# Designing a minibinder against an SCP2 sterol-binding domain-containing protein

The target is an SCP2 sterol-binding domain-containing protein from the Terrabacteria group.

Target sequence: MTKEELSAALEEAKARAKTDGSGNDVPDLVLRILTAASGTDTVRDALKDVKAGRALLRFTDIGRAIEFQAGAGELHAEMADVKGRGPKVDATSATWLGLLSGTIKPWLAFTRGMVIARAGLTELRWLQQVAERLQKAYAE

Starting binder sequence: SVLEDFLQIERDFMAEVRRLKRAGADQAELRAAKRAFARRIGNLFERAEREGEPLTESDKNFYTIYGNYAVYQGYKLFNS

Predicted starting complex, target first:
């Protein structure tokens, strides 16, 4: 059931990314993806040996944000204030959709200047580890 | 080596950030410097591939972590 919800949300995100990936409702779709993922055994297993961490995901073109927490076998996401403290990752709604749907790899987003990560080295390593684990889990 | 070239690209970026700060540059100029830095790292990946020694995904992720860190440090320096 939750895996089917995740697949449906990812297919919608991929379809949106091919046409127009921007829009004020993109964070709602991203949250739907993350919420569905949090309920799957595959994602929980992928995150079991990841140290718990958090970051604020900011949608810079529309002024919205998601509080993202992952590790210790858990994933949690919720809408948040853009003025939140701590590590932050800034990107447009279109970029976030590409990253969360798996159509844009993180290193490609970086080399094209599409993201700004405001975080220390430990948090950056955590972000990369989580992104990699989630993208692999989404693939099967 | 790719590592030596990456470190030089980092040093060049930090030098450019210091120059921009001394010149009273605005945020648009800082963003342009960041884009140029990121592009140089992308070019480094492409050159390694052309020369028959493509970087692995793990290598590219390593340089992306440190590239992001350098950008953050440069932004803090500029805005300090």
């Amino acid at each position: 059931m939750t895996k089917e919800e995740l697949s449906a949300a990812l297919e919608e995100a991929k379809a949106r990314a091919k046409t127009d990936g921007s829009g004020n409702d993109v964070p709602d779709l991203v949250l739907r993806i993350l919420t569905a993922a949090s309920g799957t055994d595959t994602v929980r297993d992928a995150l079991k040996d990841v140290k718990a961490g958090r970051a604020l995901l900011r949608f810079t073109d529309i002024g919205r944000a998601i509080e993202f927490q992952a590790g210790a076998g858990e994933l949690h996401a919720e809408m948040a204030d853009v003025k939140g403290r701590g590590p932050k990752v800034d990107a447009t709604s279109a970029t976030w959709l590409g990253l969360l749907s798996g159509t844009i790899k993180p290193w490609l987003a970086f080399t094209r200047g599409m993201v700004i990560a405001r975080a220390g080295l430990t948090e950056l390593r955590w972000l990369q580890q989580v992104a990699e684990r989630l993208q692999k889990a989404y693939a099967e | 080596s790719v590592l030596e070239d990456f470190l030089q690209i980092e040093r060049d970026f930090m030098a450019e950030v210091r120059r921009l700060k001394r010149a009273g540059a605005d945020q648009a100029e800082l963003r342009a410097a960041k884009r140029a830095f990121a592009r140089r790292i992308g070019n480094l990946f492409e050159r390694a591939e052309r020369e028959g020694e493509p970087l692995t995904e793990s290598d590219k992720n390593f340089y992306t972590i440190y590239g992001n860190y350098a950008v953050y440090q440069g932004y803090k320096l500029f805005n300090s």

All structures and outcomes described here are computed predictions that no measurement has verified.

## The surface around target W107 and F110

Trial 1 makes the substitution K60A in the binder's third helix, and the variant scores far below the starting design. K60 lies against target W107, whereas with alanine the binder cannot be placed reliably. A long lysine side chain can cover an indole ring in a way that a methyl group cannot, which may account for part of the loss.

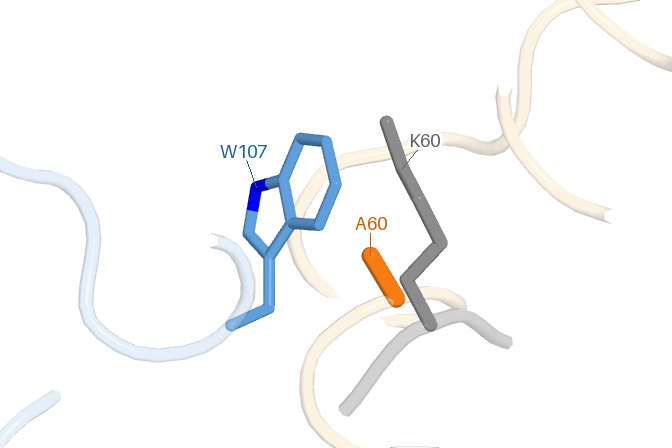
K60A beside target W107, with the old side chain in gray, the new one in orange and the target in blue. The close-ups each come from a single predicted structure, whose polar contacts are dashed; the text follows the consensus of the predictions, so the two can differ.

With V71Y, in trial 2, the modelled interaction gets weaker. The valine, also on helix 3, only grazes target F110, while the tyrosine reaches target I116. Binder I65 and N68 gain contacts, but binder K34 loses its hold on target I116 and the G113 backbone, and binder N61 loses a hydrogen bond to target Q128. The larger ring seems to displace more than it adds.

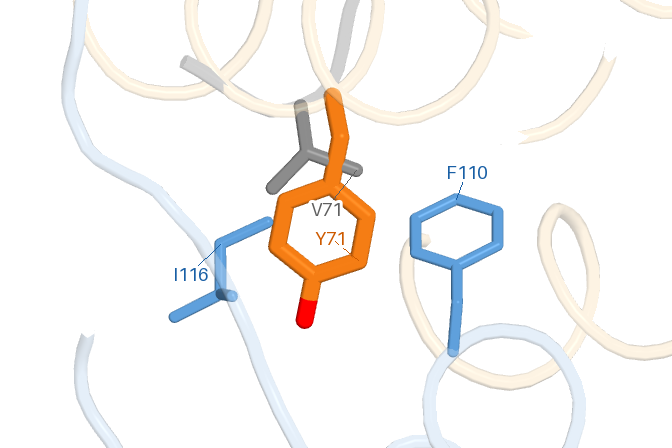
V71Y with target F110 and I116.

Trial 3, A38E on helix 2, scores far below the start, which remains the running best. Alanine fits against target F110 and T111, but glutamate finds no lasting partner, and polar links to target G113, K105 and Q128 disappear. This close, largely nonpolar spot probably cannot accommodate a longer, charged side chain.

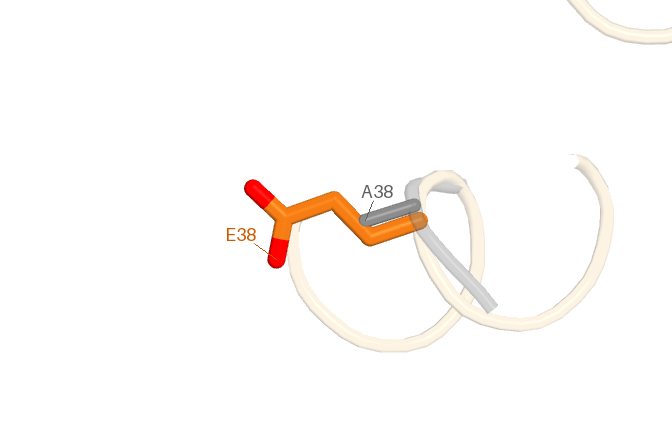
A38E, with the old binder laid onto the new pose and no target residue near enough to draw.

In trial 4, N68S makes the modelled interaction stronger. The asparagine on helix 3 touches target F110, A117 and L124; serine keeps only L124. Losing contacts does not itself explain a gain, though a smaller polar group may be easier to bury among hydrophobic side chains. N68S is carried forward in the running best.

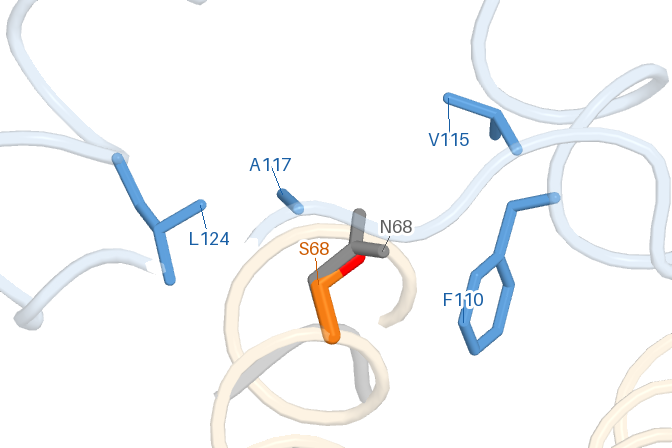
N68S among target F110, V115, A117 and L124.

## Helices 2 and 3 against the target

Trial 5 combines F45W+I65P and scores far below the running best. On helix 2, F45 touches target W107 and T111, while tryptophan retains only W107. On helix 3, proline adds target L124 and R125 to the Q128 contact made by isoleucine. Proline lacks the amide hydrogen that a helix uses for backbone bonding, so it is a plausible cause despite its extra contacts, but the pair leaves the blame unresolved.

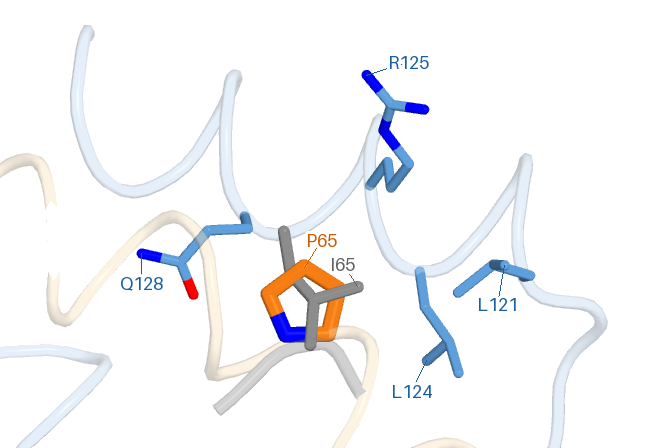
I65P with target L121, L124, R125 and Q128.

R39Q+G67A, in trial 6, gives a weaker modelled interaction. Binder position 39 only skims target T111 with either side chain. The new methyl at position 67 settles against target F110, as do binder F37 and V71, while binder K34 loses its hydrogen bond to the target G113 backbone. More packing around F110 evidently does not guarantee a better prediction.

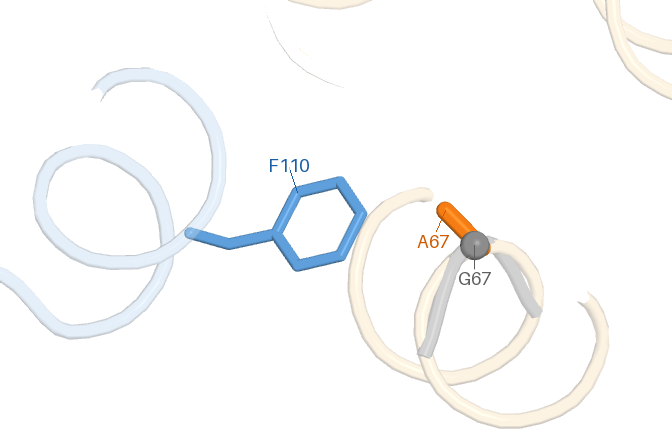
G67A next to target F110.

Trial 7 tests R39K+N61D, which scores about level with the running best and is not kept. Lysine preserves the charge at position 39 and its marginal contact with target T111. Binder N61 rests on target Q128 and hydrogen-bonds to E132, whereas aspartate merely brushes W107 and Q128. The contacts do not explain why this loss costs so little.

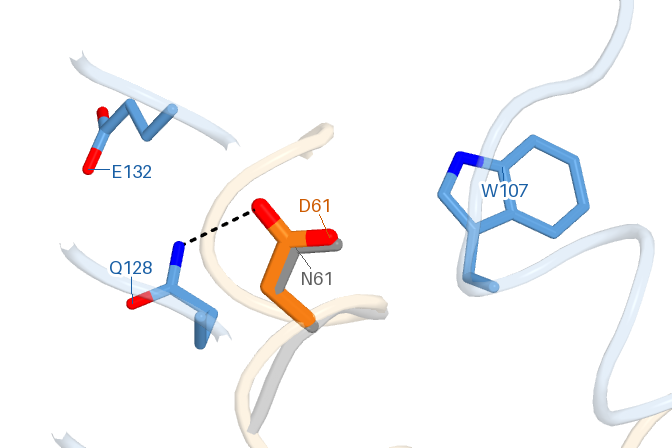
N61D with target W107, Q128 and E132.

The substitutions R39P+Y66F make the modelled interaction much weaker in trial 8, leaving no dependable binding arrangement. Binder Y66 lies against target L121 and hydrogen-bonds to R125, and phenylalanine lacks the hydroxyl for such a bond. Binder R39 has little contact to lose, but proline there could distort helix 2. Either change might be responsible.

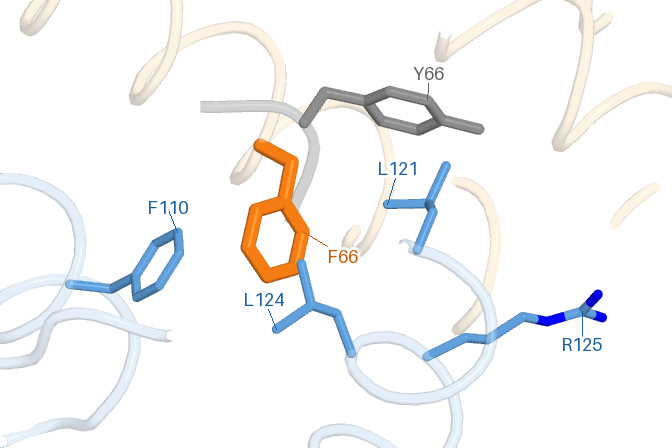
Y66F with target F110, L121, L124 and R125.

Trial 9, G42N+E57S, scores far below the running best. Binder E57 lies against target W107 and hydrogen-bonds to it, while binder G42 sits at the edge of target T111. The variant's placement is too uncertain to read new contacts from. Serine may be too short to reach the indole, or asparagine may crowd the space that glycine leaves open.

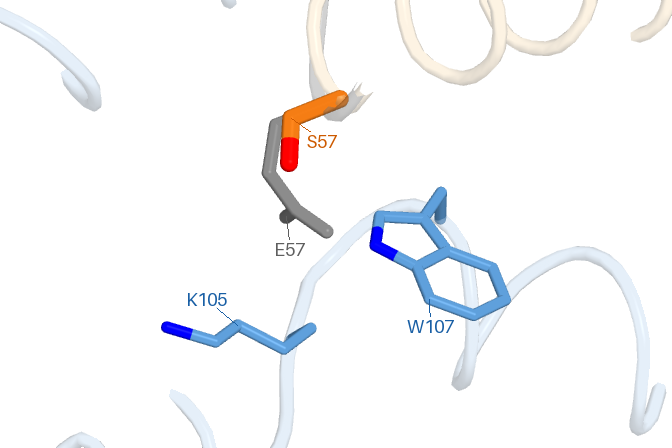
E57S beside target K105 and W107.

## Along helix 3, from target W107 to R118

In trial 10, K60L+Y72Q leaves the modelled interaction far weaker, with no well-defined complex. The original side chains hold separate parts of the target: K60 meets W107, and Y72 meets R118 and A119. Leucine gives up lysine's reach and charge, and glutamine gives up a broad aromatic face, so both contacts may suffer.

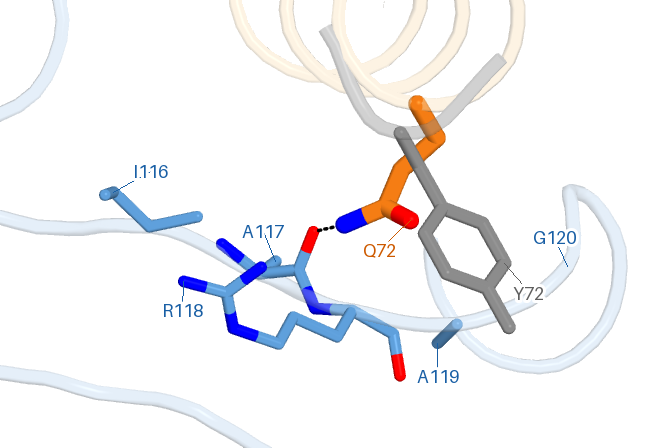
Y72Q with target I116, A117, R118, A119 and G120.

Trial 11 introduces K60W+I65H and falls far below the running best. Rings replace the lysine at target W107 and the isoleucine at target Q128, and the model no longer settles on a position for the binder. Rigid, bulky side chains may fit poorly on this face of helix 3, although neither substitution is tested alone.

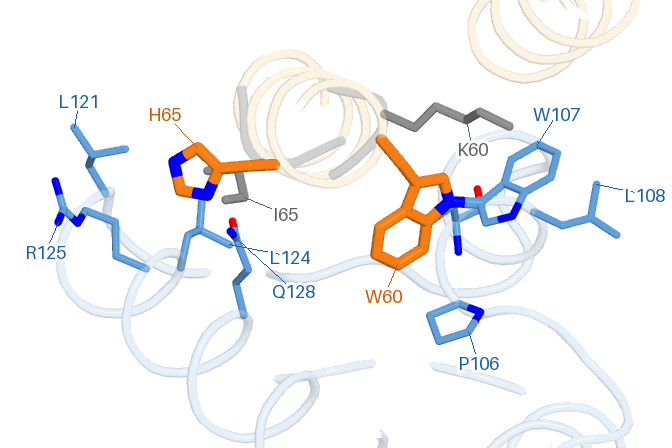
K60W+I65H with target P106, W107, L108, L121, L124, R125 and Q128.

For K60Q+Y75L, trial 12, the modelled interaction again gets much weaker. Before the change, binder K60 contacts target W107 and binder Y75 contacts target I116 and R118; afterward, no trustworthy pose emerges. Small, aliphatic, aromatic and polar replacements of K60 have now all accompanied large losses. This suggests that lysine's combination of length and positive charge suits the indole, though only K60A isolates the position.

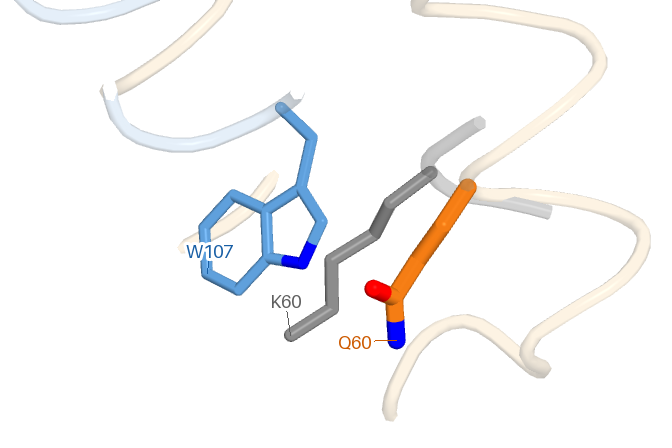
K60Q beside target W107, with the variant laid onto the earlier design's pose.

Trial 13 pairs K60W+S68M, and the result scores far below the running best. Here W60 does lie against target W107, and methionine trades serine's contact with target L124 for F110, V115 and A117. However, binder E57 loses its hydrogen bond to W107, and binder K34 lets go of target G113 and I116. The added bulk may make local contacts while pushing other residues out of place.

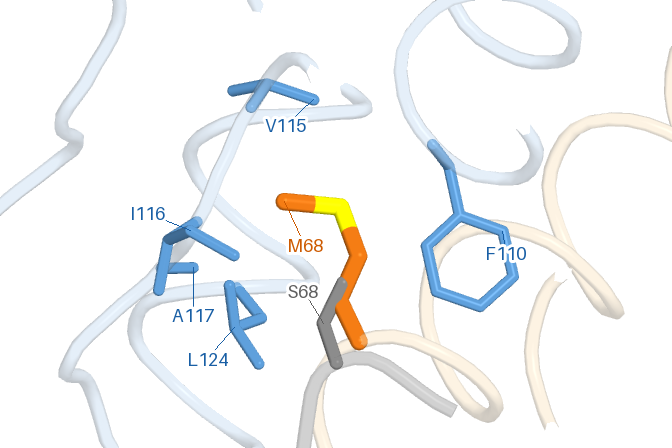
S68M among target F110, V115, I116, A117 and L124.

## The polar rim: target K105, Q128 and R118

With F45M+E57M in trial 14, the modelled interaction becomes far weaker. Binder F45 and E57 both touch target W107, and F45 also touches T111; the variant has no reliable pose. Flexible methionines supply neither an aromatic ring nor a carboxylate, so the pair plausibly undermines both packing and hydrogen bonding at the same indole.

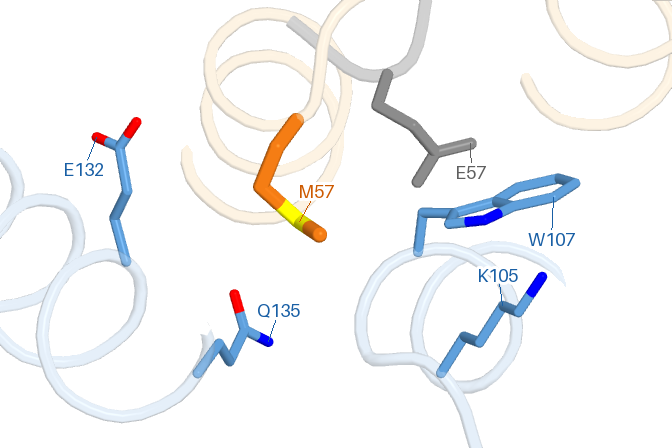
E57M with target K105, W107, E132 and Q135.

Trial 15, E57D+F62T, scores above the running best and replaces it. The shorter aspartate keeps the packing and hydrogen bond with target W107 and adds a salt bridge to target K105. Binder F62 has no steady partner, whereas threonine hydrogen-bonds to target Q128. Elsewhere, binder N61 gains a hydrogen bond to the W107 backbone and binder F37 and S68 meet target F110, although contacts with target G113 and I116 are lost. Both substitutions offer a suitable partner to a polar target side chain, and neither can be credited alone.

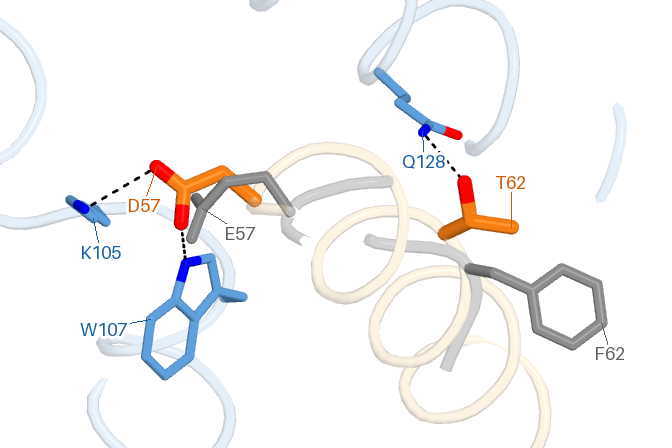
E57D+F62T with target K105, W107 and Q128.

Trial 16 adds I65T+Y75E, and the modelled interaction gets stronger. Isoleucine rests against target L124 and Q128; threonine keeps L124, adds R125 and hydrogen-bonds to Q128. Its methyl and hydroxyl seem suited to this partly polar patch. Binder Y75, by now only loosely touching target I116 and R118, gives way to a glutamate that forms a salt bridge with R118. Binder Y66 loses its hydrogen bond to R125, and binder K34 comes close to the like-charged R118, but the gains apparently outweigh these costs. Both substitutions are kept, with their separate contributions unknown.

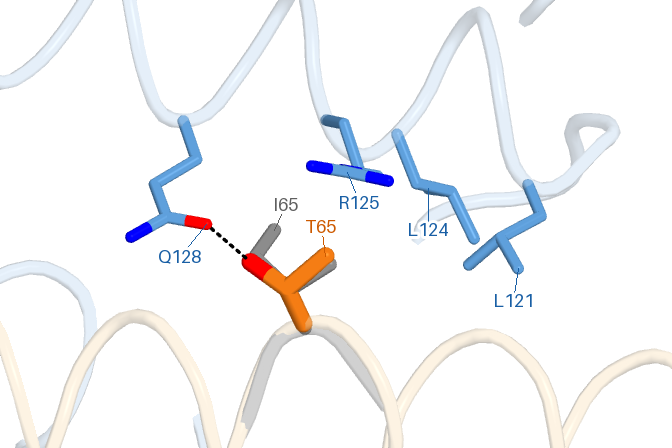
I65T with target L121, L124, R125 and Q128.

## The interface as a whole

The best design overall carries E57D+F62T+I65T+N68S+Y75E. It scores far above the start, and its interface is predicted with confidence.

Final binder sequence: SVLEDFLQIERDFMAEVRRLKRAGADQAELRAAKRAFARRIGNLFERAEREGEPLTDSDKNTYTTYGSYAVYQGEKLFNS

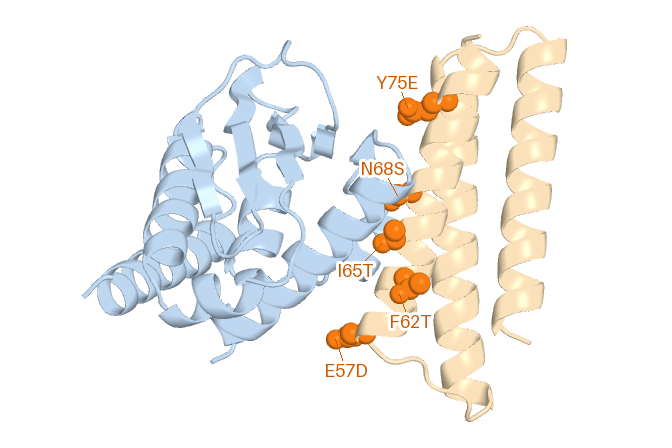
The final complex, with the target in pale blue, the binder in pale orange and side chains that differ from the start as orange spheres.

The predictions favor a binder that closely covers target W107, F110 and T111, using F37, A38, I41 and F45 from helix 2 and K60, T64 and V71 from helix 3. Single substitutions give the clearest guidance: lysine over alanine at 60, alanine over glutamate at 38, valine over tyrosine at 71, and serine over asparagine at 68, beside target L124. Binder Y66, Y69 and Y72 extend the packing over the target surface from R118 to L124, though their individual worth is untested.

Around this core, the predictions favor complementary polar groups, on the evidence of paired substitutions: aspartate at 57 for target K105 and W107, threonines at 62 and 65 for target Q128, and glutamate at 75 for target R118. They disfavor variants that replace K60, remove the acid at 57, exchange F45, add bulk at 68 or 71, or put proline inside either contacting helix, although several of these changes appear only alongside another.